Side-chain recognition of a DUF7344 domain by a minibinder

The target was a DUF7344 domain-containing protein from unclassified Halobacteriales.

Target sequence: MTEGPAGLPEDVIEDLVADEGCRAVLSHLAAREDPATVDDLARALAAREAGVPEDAVADEAVTTHREALFQRHLPKLTPTGVVEYDSLLCTVALDTDDERLRSRLQPFLVGTPAIRPRP

Starting binder sequence: MLAEVEIRLADGRRARLQFHRYRLASAPPGKDVYFLTLIVEGPGRRREATRPLKPDELGDEAAVEAAFEALRREGRISRADMRRLARRLRERLR

Predicted structure:
Amino acid sequence: MTEGPAGLPEDVIEDLVADEGCRAVLSHLAAREDPATVDDLARALAAREAGVPEDAVADEAVTTHREALFQRHLPKLTPTGVVEYDSLLCTVALDTDDERLRSRLQPFLVGTPAIRPRP
Amino acid sequence: MLAEVEIRLADGRRARLQFHRYRLASAPPGKDVYFLTLIVEGPGRRREATRPLKPDELGDEAAVEAAFEALRREGRISRADMRRLARRLRERLR
Repeated sequence: MTEGPAGLPEDVIEDLVADEGCRAVLSHLAAREDPATVDDLARALAAREAGVPEDAVADEAVTTHREALFQRHLPKLTPTGVVEYDSLLCTVALDTDDERLRSRLQPFLVGTPAIRPRP
Repeated sequence: MLAEVEIRLADGRRARLQFHRYRLASAPPGKDVYFLTLIVEGPGRRREATRPLKPDELGDEAAVEAAFEALRREGRISRADMRRLARRLRERLR
């Protein structure tokens, strides 16, 4: 009763937002106007995890996140239709107008982690 | 991905119909969500459409046919081609 017939099921929305990796991908894509290459995504995720600027990220960390994208995050995200993966260009773009998903991502966009204290 | 079937359209485009299982991390088995995805590709052009199906909708012919029709409209393929894809998918899943 919380989703329409054509909309993404609420359970899937909750599951994606709860998955830290998928959430990070979606948040990064939602802050952009353009598709991101998988390599750009991997660097952004690695930088977020390490707490450093993207240009300070070790190449090994980028490789680890690239593997995670191909093996876990993209296989979980692409069947839902929330992202589009272009295998020719090796790019990913946000492909959803679902306001519930976008609303759930809002706290994780630019500037949001600096507001929440960490233990 | 549980299954994928493919046909070639009369105009040379390729149409692929995929059936996916999405496992909810916090739910027991049998609570999965399923997705049907239609991909239509030609030179310099790609269309992709996706529709979810809950487990109880898999056995509901009206729900499945509505999903196929929505995919067909978004992918801009003929009803005959969509029926070919749907038939092949059902055979793969037997």

All structures were modeled, and every effect on binding is a computed estimate that has not been tested by experiment.

The first round made the substitutions H20F and Y22L in the starting binder, which served as the template. The variant was predicted to be a far looser binder. On the binder's second strand, His20 had rested against target Pro79, while Tyr22 had packed against target Val12, Asp15, Leu16, Lys76 and Thr80 and hydrogen-bonded to Asp15. Leucine lacks both the ring and the hydroxyl of tyrosine, a plausible cause, but the variant could not be placed reliably on the target and neither change was isolated.

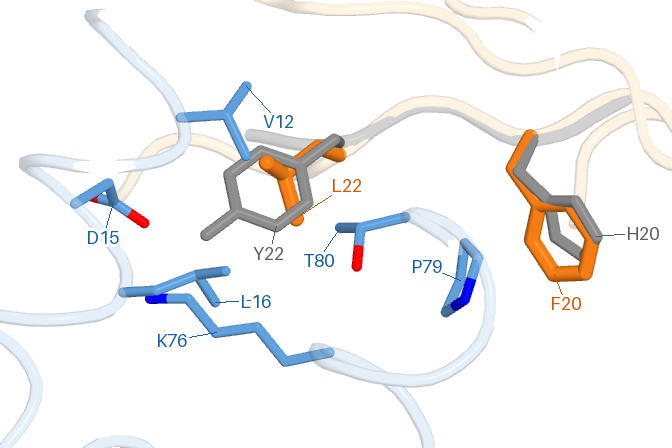
Y22L and H20F overlaid on the template's pose near target Val12, Asp15 and Pro79, with old side chains gray, new ones orange and target residues blue. Only one of the repeated predictions is pictured each time, with dashes for its possible hydrogen bonds; the discussion ignores those that don't recur across predictions.

The next round combined R23K, F35H and R46V, and the modeled variant bound much less strongly than the template, with no dependable placement. Binder Arg23 had only grazed target Asp15. Phe35, on the third strand, had covered target Leu8, Val12, Pro79 and Thr80, and the loop residue Arg46 had formed a salt bridge with target Glu84. Putting a polar histidine on a largely nonpolar patch and removing a charge pair could both have contributed.

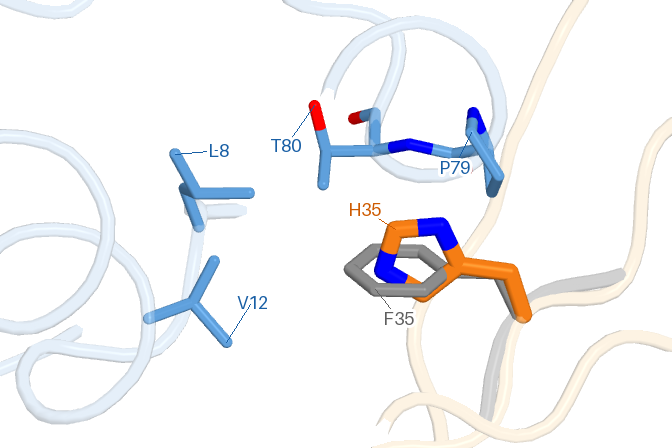
F35H overlaid on the template's pose, with target Leu8, Val12, Pro79 and Thr80.

With Y22R alone, predicted engagement of the target waned sharply, and no convincing complex emerged. Arginine might in principle pair with target Asp15, but it would also bring a charge beside Val12 and Leu16 and close to the positive Lys76. The site appeared to suit a flat, neutral ring that could pack and hydrogen-bond at once.

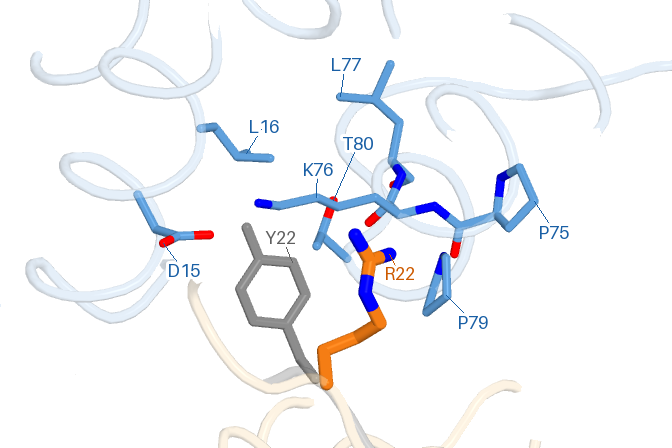
Y22R overlaid on the template's pose, with target Asp15, Leu16, Lys76 and Thr80.

The substitution A10S was expected to leave the binder about as potent at binding as the template. Neither alanine nor serine at this loop position made lasting contact with the target, so the added hydroxyl presumably had little to act on. It was not carried forward.

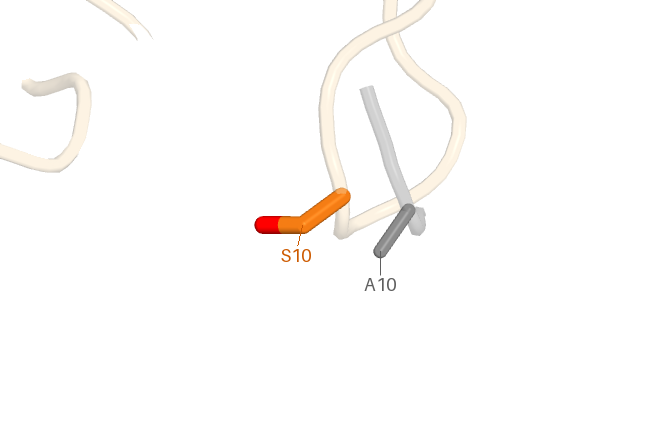
A10S, with the old binder overlaid on the new pose and no target residue near enough to be drawn.

A round joining Y22R, R23N and A25R gave what was likely a far looser binder, without a trustworthy pose. In the template, binder Arg23 had brushed target Asp15, and the backbone of Ala25, in the same loop, had hydrogen-bonded to it. Because Y22R had been so damaging alone, the result revealed little about the loop substitutions except that they did not compensate.

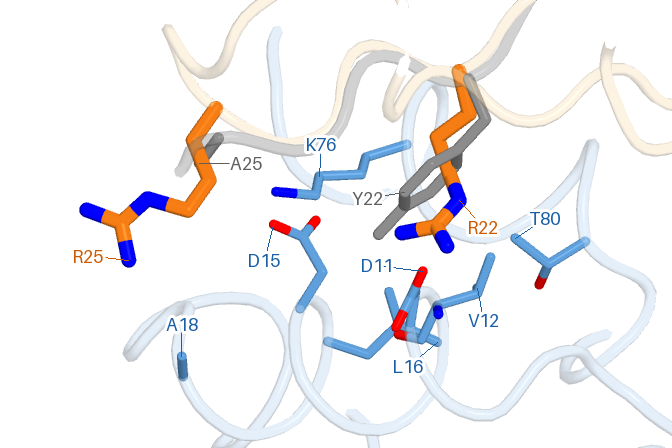
Y22R and A25R overlaid on the template's pose, with target Asp11, Val12, Asp15 and Lys76.

When A25K was assessed alone, the variant was predicted to bind less strongly than the template. The backbone hydrogen bond to target Asp15 survived, and binder Thr50 gained one to the backbone of target Pro79. The lysine found no salt bridge despite the acidic neighborhood, and the contacts did not explain the decline.

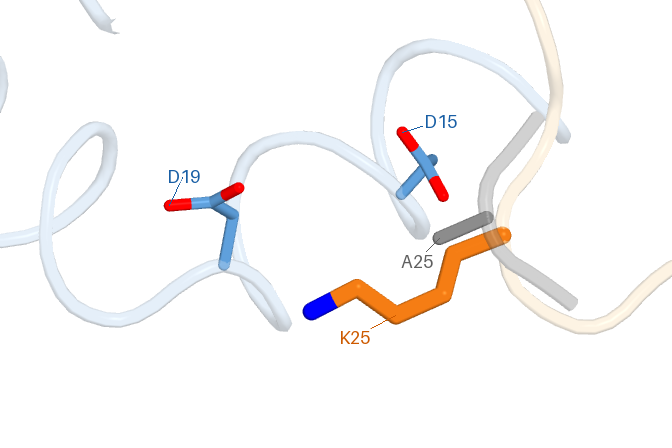
A25K with target Asp15 and Asp19.

With Y22L and F35N together, computed engagement fell steeply and the binder's position became uncertain. Both aromatic residues had packed against target Val12 and Thr80, with Tyr22 extending to Leu16 and Phe35 to Leu8. Smaller side chains, one of them polar, would probably leave this shared surface poorly covered, although the cost could not be divided between them.

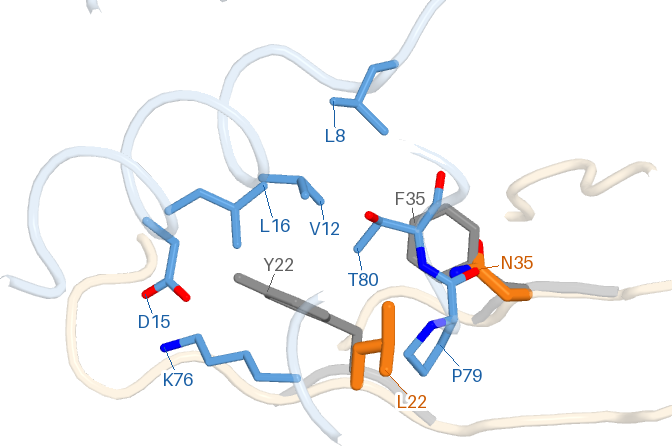
Y22L and F35N overlaid on the template's pose, with target Leu8, Val12, Leu16 and Thr80.

The pair T50V and P52A, on the binder's fourth strand, was predicted to make it more potent at binding the target. Thr50 had packed against target Gly81, whereas valine lightly touched Pro79, Thr80 and Gly81. Ala52 kept the proline's contact with target Pro9. The contacts offered no clear explanation, though valine has no hydroxyl to desolvate and alanine restores a backbone amide hydrogen, either of which might have helped. The double variant became the template.

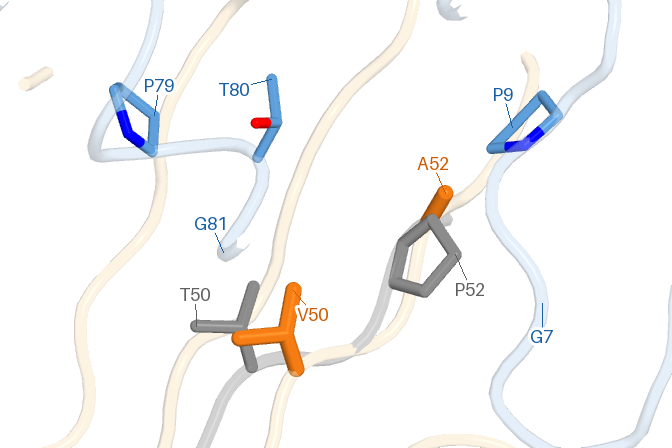
T50V and P52A with target Pro9, Pro79, Thr80 and Gly81.

On this template, Y22R with E48S likely made a much looser binder, and no reliable pose was found. Binder Glu48, on the fourth strand, had lain near the like charge of target Asp95. Serine would remove that repulsion, but any benefit was probably masked by the loss of Tyr22 and its packing around target Val12 and Leu16.

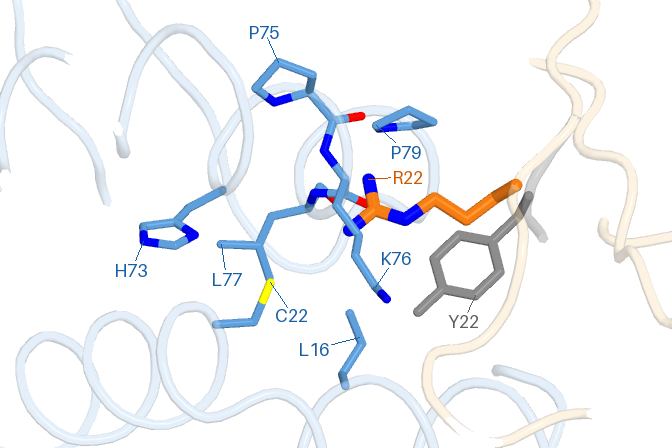
Y22R overlaid on the template's pose, with target Leu16, Lys76 and Pro79.

Assessed by itself, E48R was predicted to bind the target more strongly than the template did. Where glutamate had faced target Asp95 with the same charge, arginine formed a salt bridge. It also packed against target Glu84 and hydrogen-bonded to the backbone of Thr78 and Val83. A long cationic side chain with several hydrogen-bond donors appeared well matched to this cluster of carboxylates and carbonyls. E48R was retained in the template.

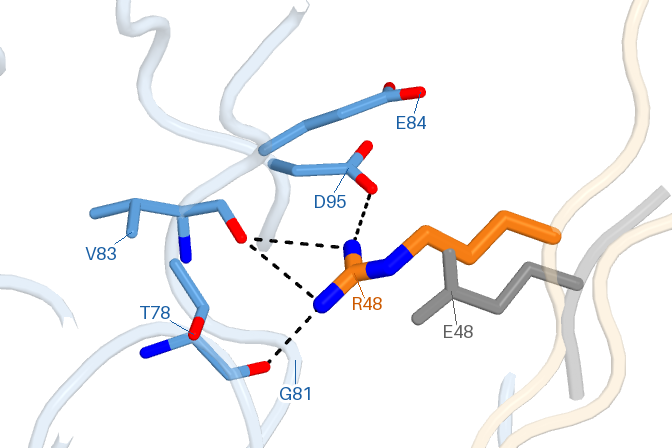
E48R with target Thr78, Val83, Glu84 and Asp95.

The following round introduced H20F, L24K and R48N, and modeled engagement weakened greatly. Phe20 still lay against target Pro79. In the binder's loop, Leu24 had packed against target Asp11, Val12 and Asp15; lysine gained a salt bridge to Asp11 but gave up Val12. Asn48 kept none of the arginine's contacts, and binder Arg46 lost its bridge to target Glu84. The new charge pair was apparently too little to offset the combined changes.

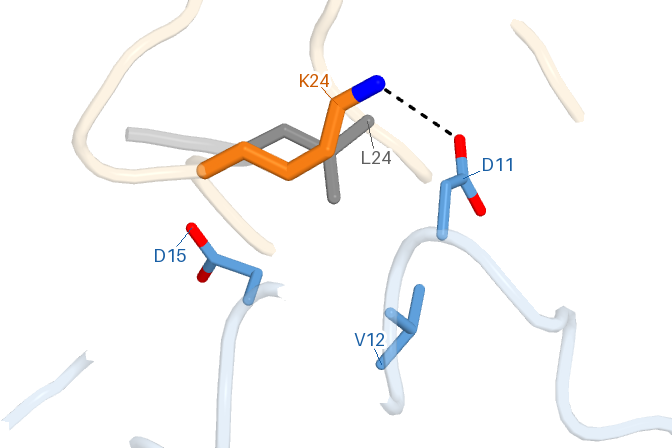
L24K with target Asp11, Val12 and Asp15.

Together, L24F and R48E were expected to render the binder far less potent at binding. Phe24 met the same target residues as leucine had, but Glu48 only skimmed target Thr78 and Glu84, and the binder shifted on the target. Returning a negative charge to the acidic patch was the likelier cause, although the bulkier phenylalanine may have shared in it.

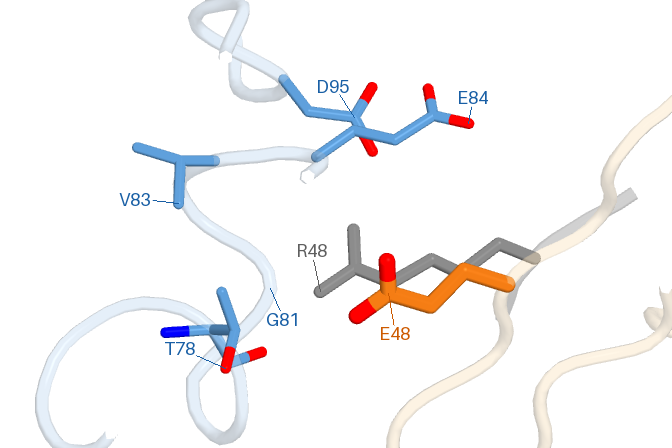
R48E with target Thr78, Val83, Glu84 and Asp95.

The variant carrying H20E and R46Y was likely a far looser binder than the template. Glu20 stayed against target Pro79, placing a carboxylate on a nonpolar ring, and Tyr46 made only glancing contact with target Glu84 in place of a salt bridge. Either could have been costly. A new contact between binder Phe35 and target Pro9 did not make up the difference.

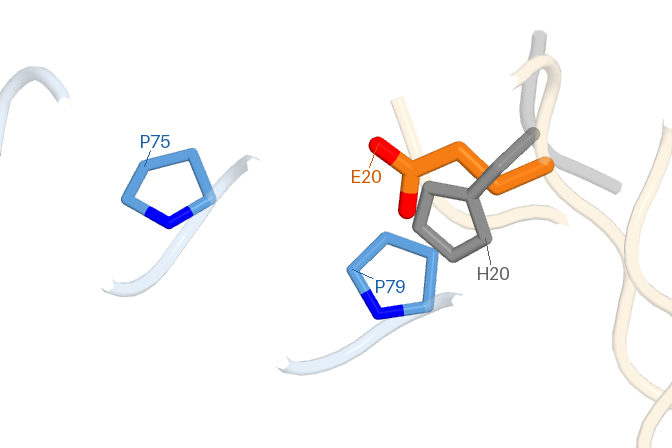
H20E with target Pro75 and Pro79.

Binding was next assessed for L9A, S26N and R51W together, and the variant was computed to bind more strongly. Binder position 9, on the first strand, had no lasting target contact before or after, and the loop residue Asn26 lost the serine's faint touch on target Asp15. On the fourth strand, tryptophan replaced an unengaged arginine and packed against target Gly4 and Pro5. Aromatic rings stack well on proline and exposed backbone, making this a plausible source of the gain, though it was not isolated. All three substitutions entered the template.

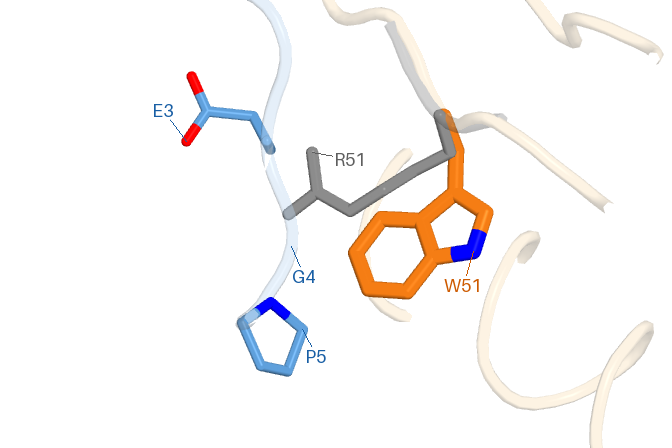
R51W with target Glu3, Gly4 and Pro5.

When Y22R was made in this template, predicted engagement dropped sharply and the variant had no credible placement. Binder Tyr22 had by then been hydrogen-bonding to target Lys76 as well as Asp15, in addition to its packing. The gains elsewhere had evidently not made it dispensable.

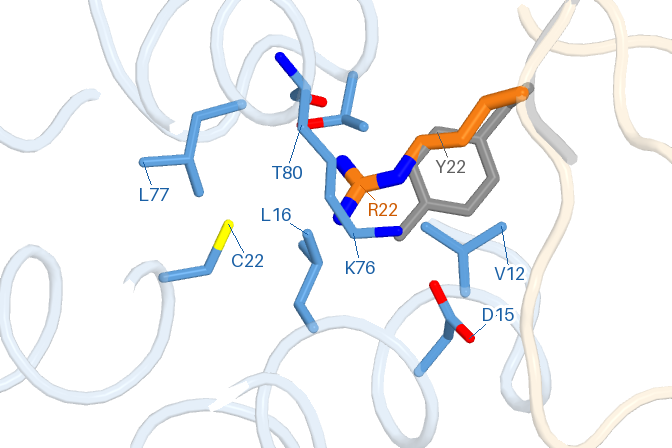
Y22R overlaid on the template's pose, with target Val12, Asp15, Leu16 and Lys76.

The substitutions H20D and R23W were predicted to leave the binder much less potent at binding. Asp20 remained against target Pro79, while Trp23 exchanged the arginine's slight contacts with target Asp15 and Lys76 for a backbone hydrogen bond to Lys76. An acid beside the proline may have been unfavorable, as may the loss of a positive charge near an acidic surface, but the contacts did not settle the matter.

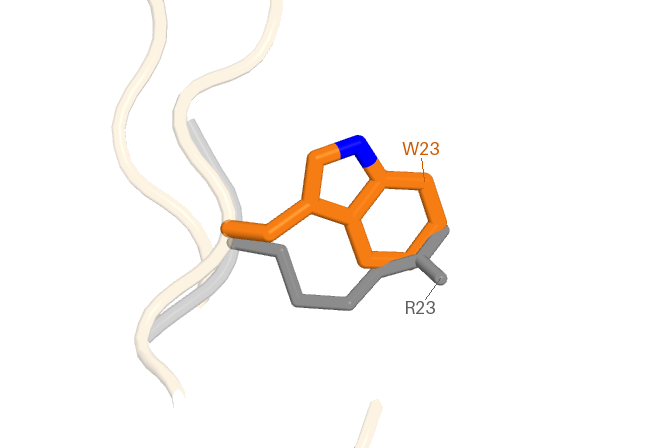
R23W, with no target residue near enough to be drawn.

A round pairing V50N with A52M produced what was likely a far looser binder. Val50 had packed against target Thr2 and Gly81; asparagine lost that packing and hydrogen-bonded to the backbone of target Pro79. Met52, like alanine, lay against target Pro9. The new bond may not have repaid the cost of desolvating an amide, or methionine may have been too large for a close approach.

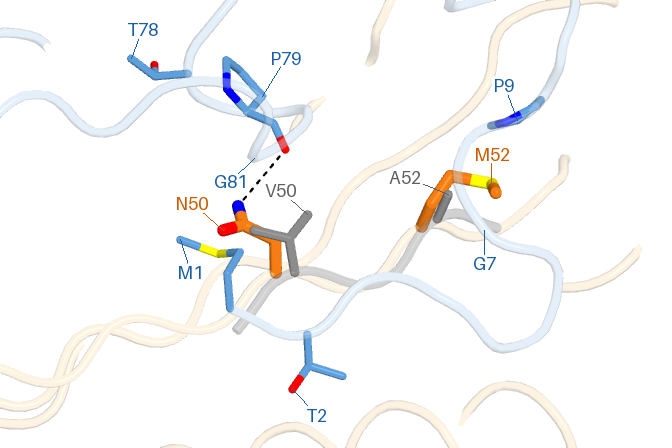
V50N and A52M with target Thr2, Pro9, Pro79 and Gly81.

Assessed alone, R46I was modeled to bind less strongly than the template. Isoleucine lost the salt bridge to target Glu84 and made no stable contact in its place, and binder Arg48 ceased to pack against that glutamate. This suggested that Arg46 both supplied a complementary charge and helped to organize the neighboring contact.

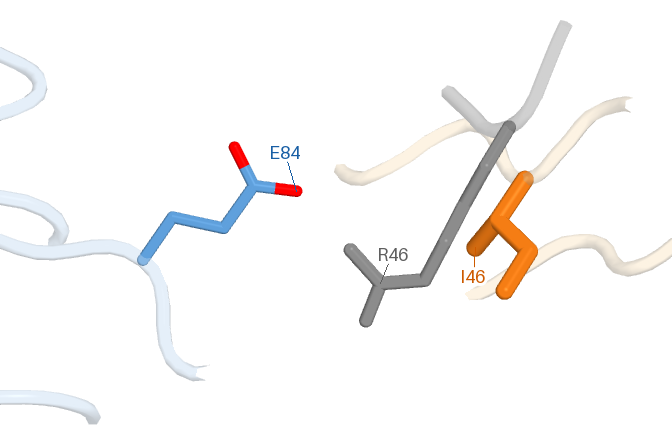
R46I with target Glu84.

The best design overall carried L9A, S26N, E48R, T50V, R51W and P52A. It was predicted to bind far more strongly than the starting binder, and its interface was modeled with confidence.

Final binder sequence: MLAEVEIRAADGRRARLQFHRYRLANAPPGKDVYFLTLIVEGPGRRRRAVWALKPDELGDEAAVEAAFEALRREGRISRADMRRLARRLRERLR

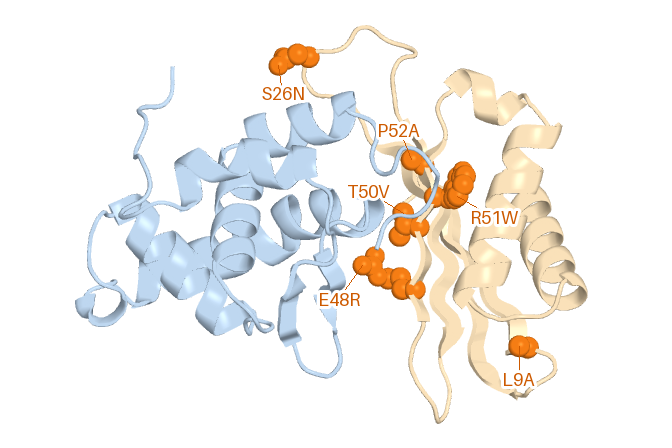
The whole final complex, with the target pale blue, the binder pale orange and side chains that differ from the start as orange spheres.

The predictions favored an aromatic center, with binder Tyr22 and Phe35 covering the target surface formed by Leu8, Val12, Leu16, Pro79 and Thr80, and the tyrosine hydrogen-bonding to Asp15 and Lys76. Binder Leu24 and Val33 added nonpolar contact with target Val12, His20 lay against Pro79, and the Ala25 backbone bonded to Asp15. At the acidic patch, the models preferred arginine at binder positions 46 and 48, paired with target Glu84 and Asp95, respectively. Along the fourth strand they favored compact, nonpolar Val50 and Ala52 on either side of Trp51, which covered target Gly4 and Pro5, although each of these arrived with other substitutions.

The predictions argued against arginine at binder position 22, lysine at 25, and an acid at 48 or loss of the positive charge at 46. Less certainly, since these were tried only in combination, they disfavored leucine at 22, polar residues at 35, acids at 20, and asparagine at 50 with methionine at 52. An added hydrogen bond or salt bridge did not improve predicted binding in variants that also gave up existing packing.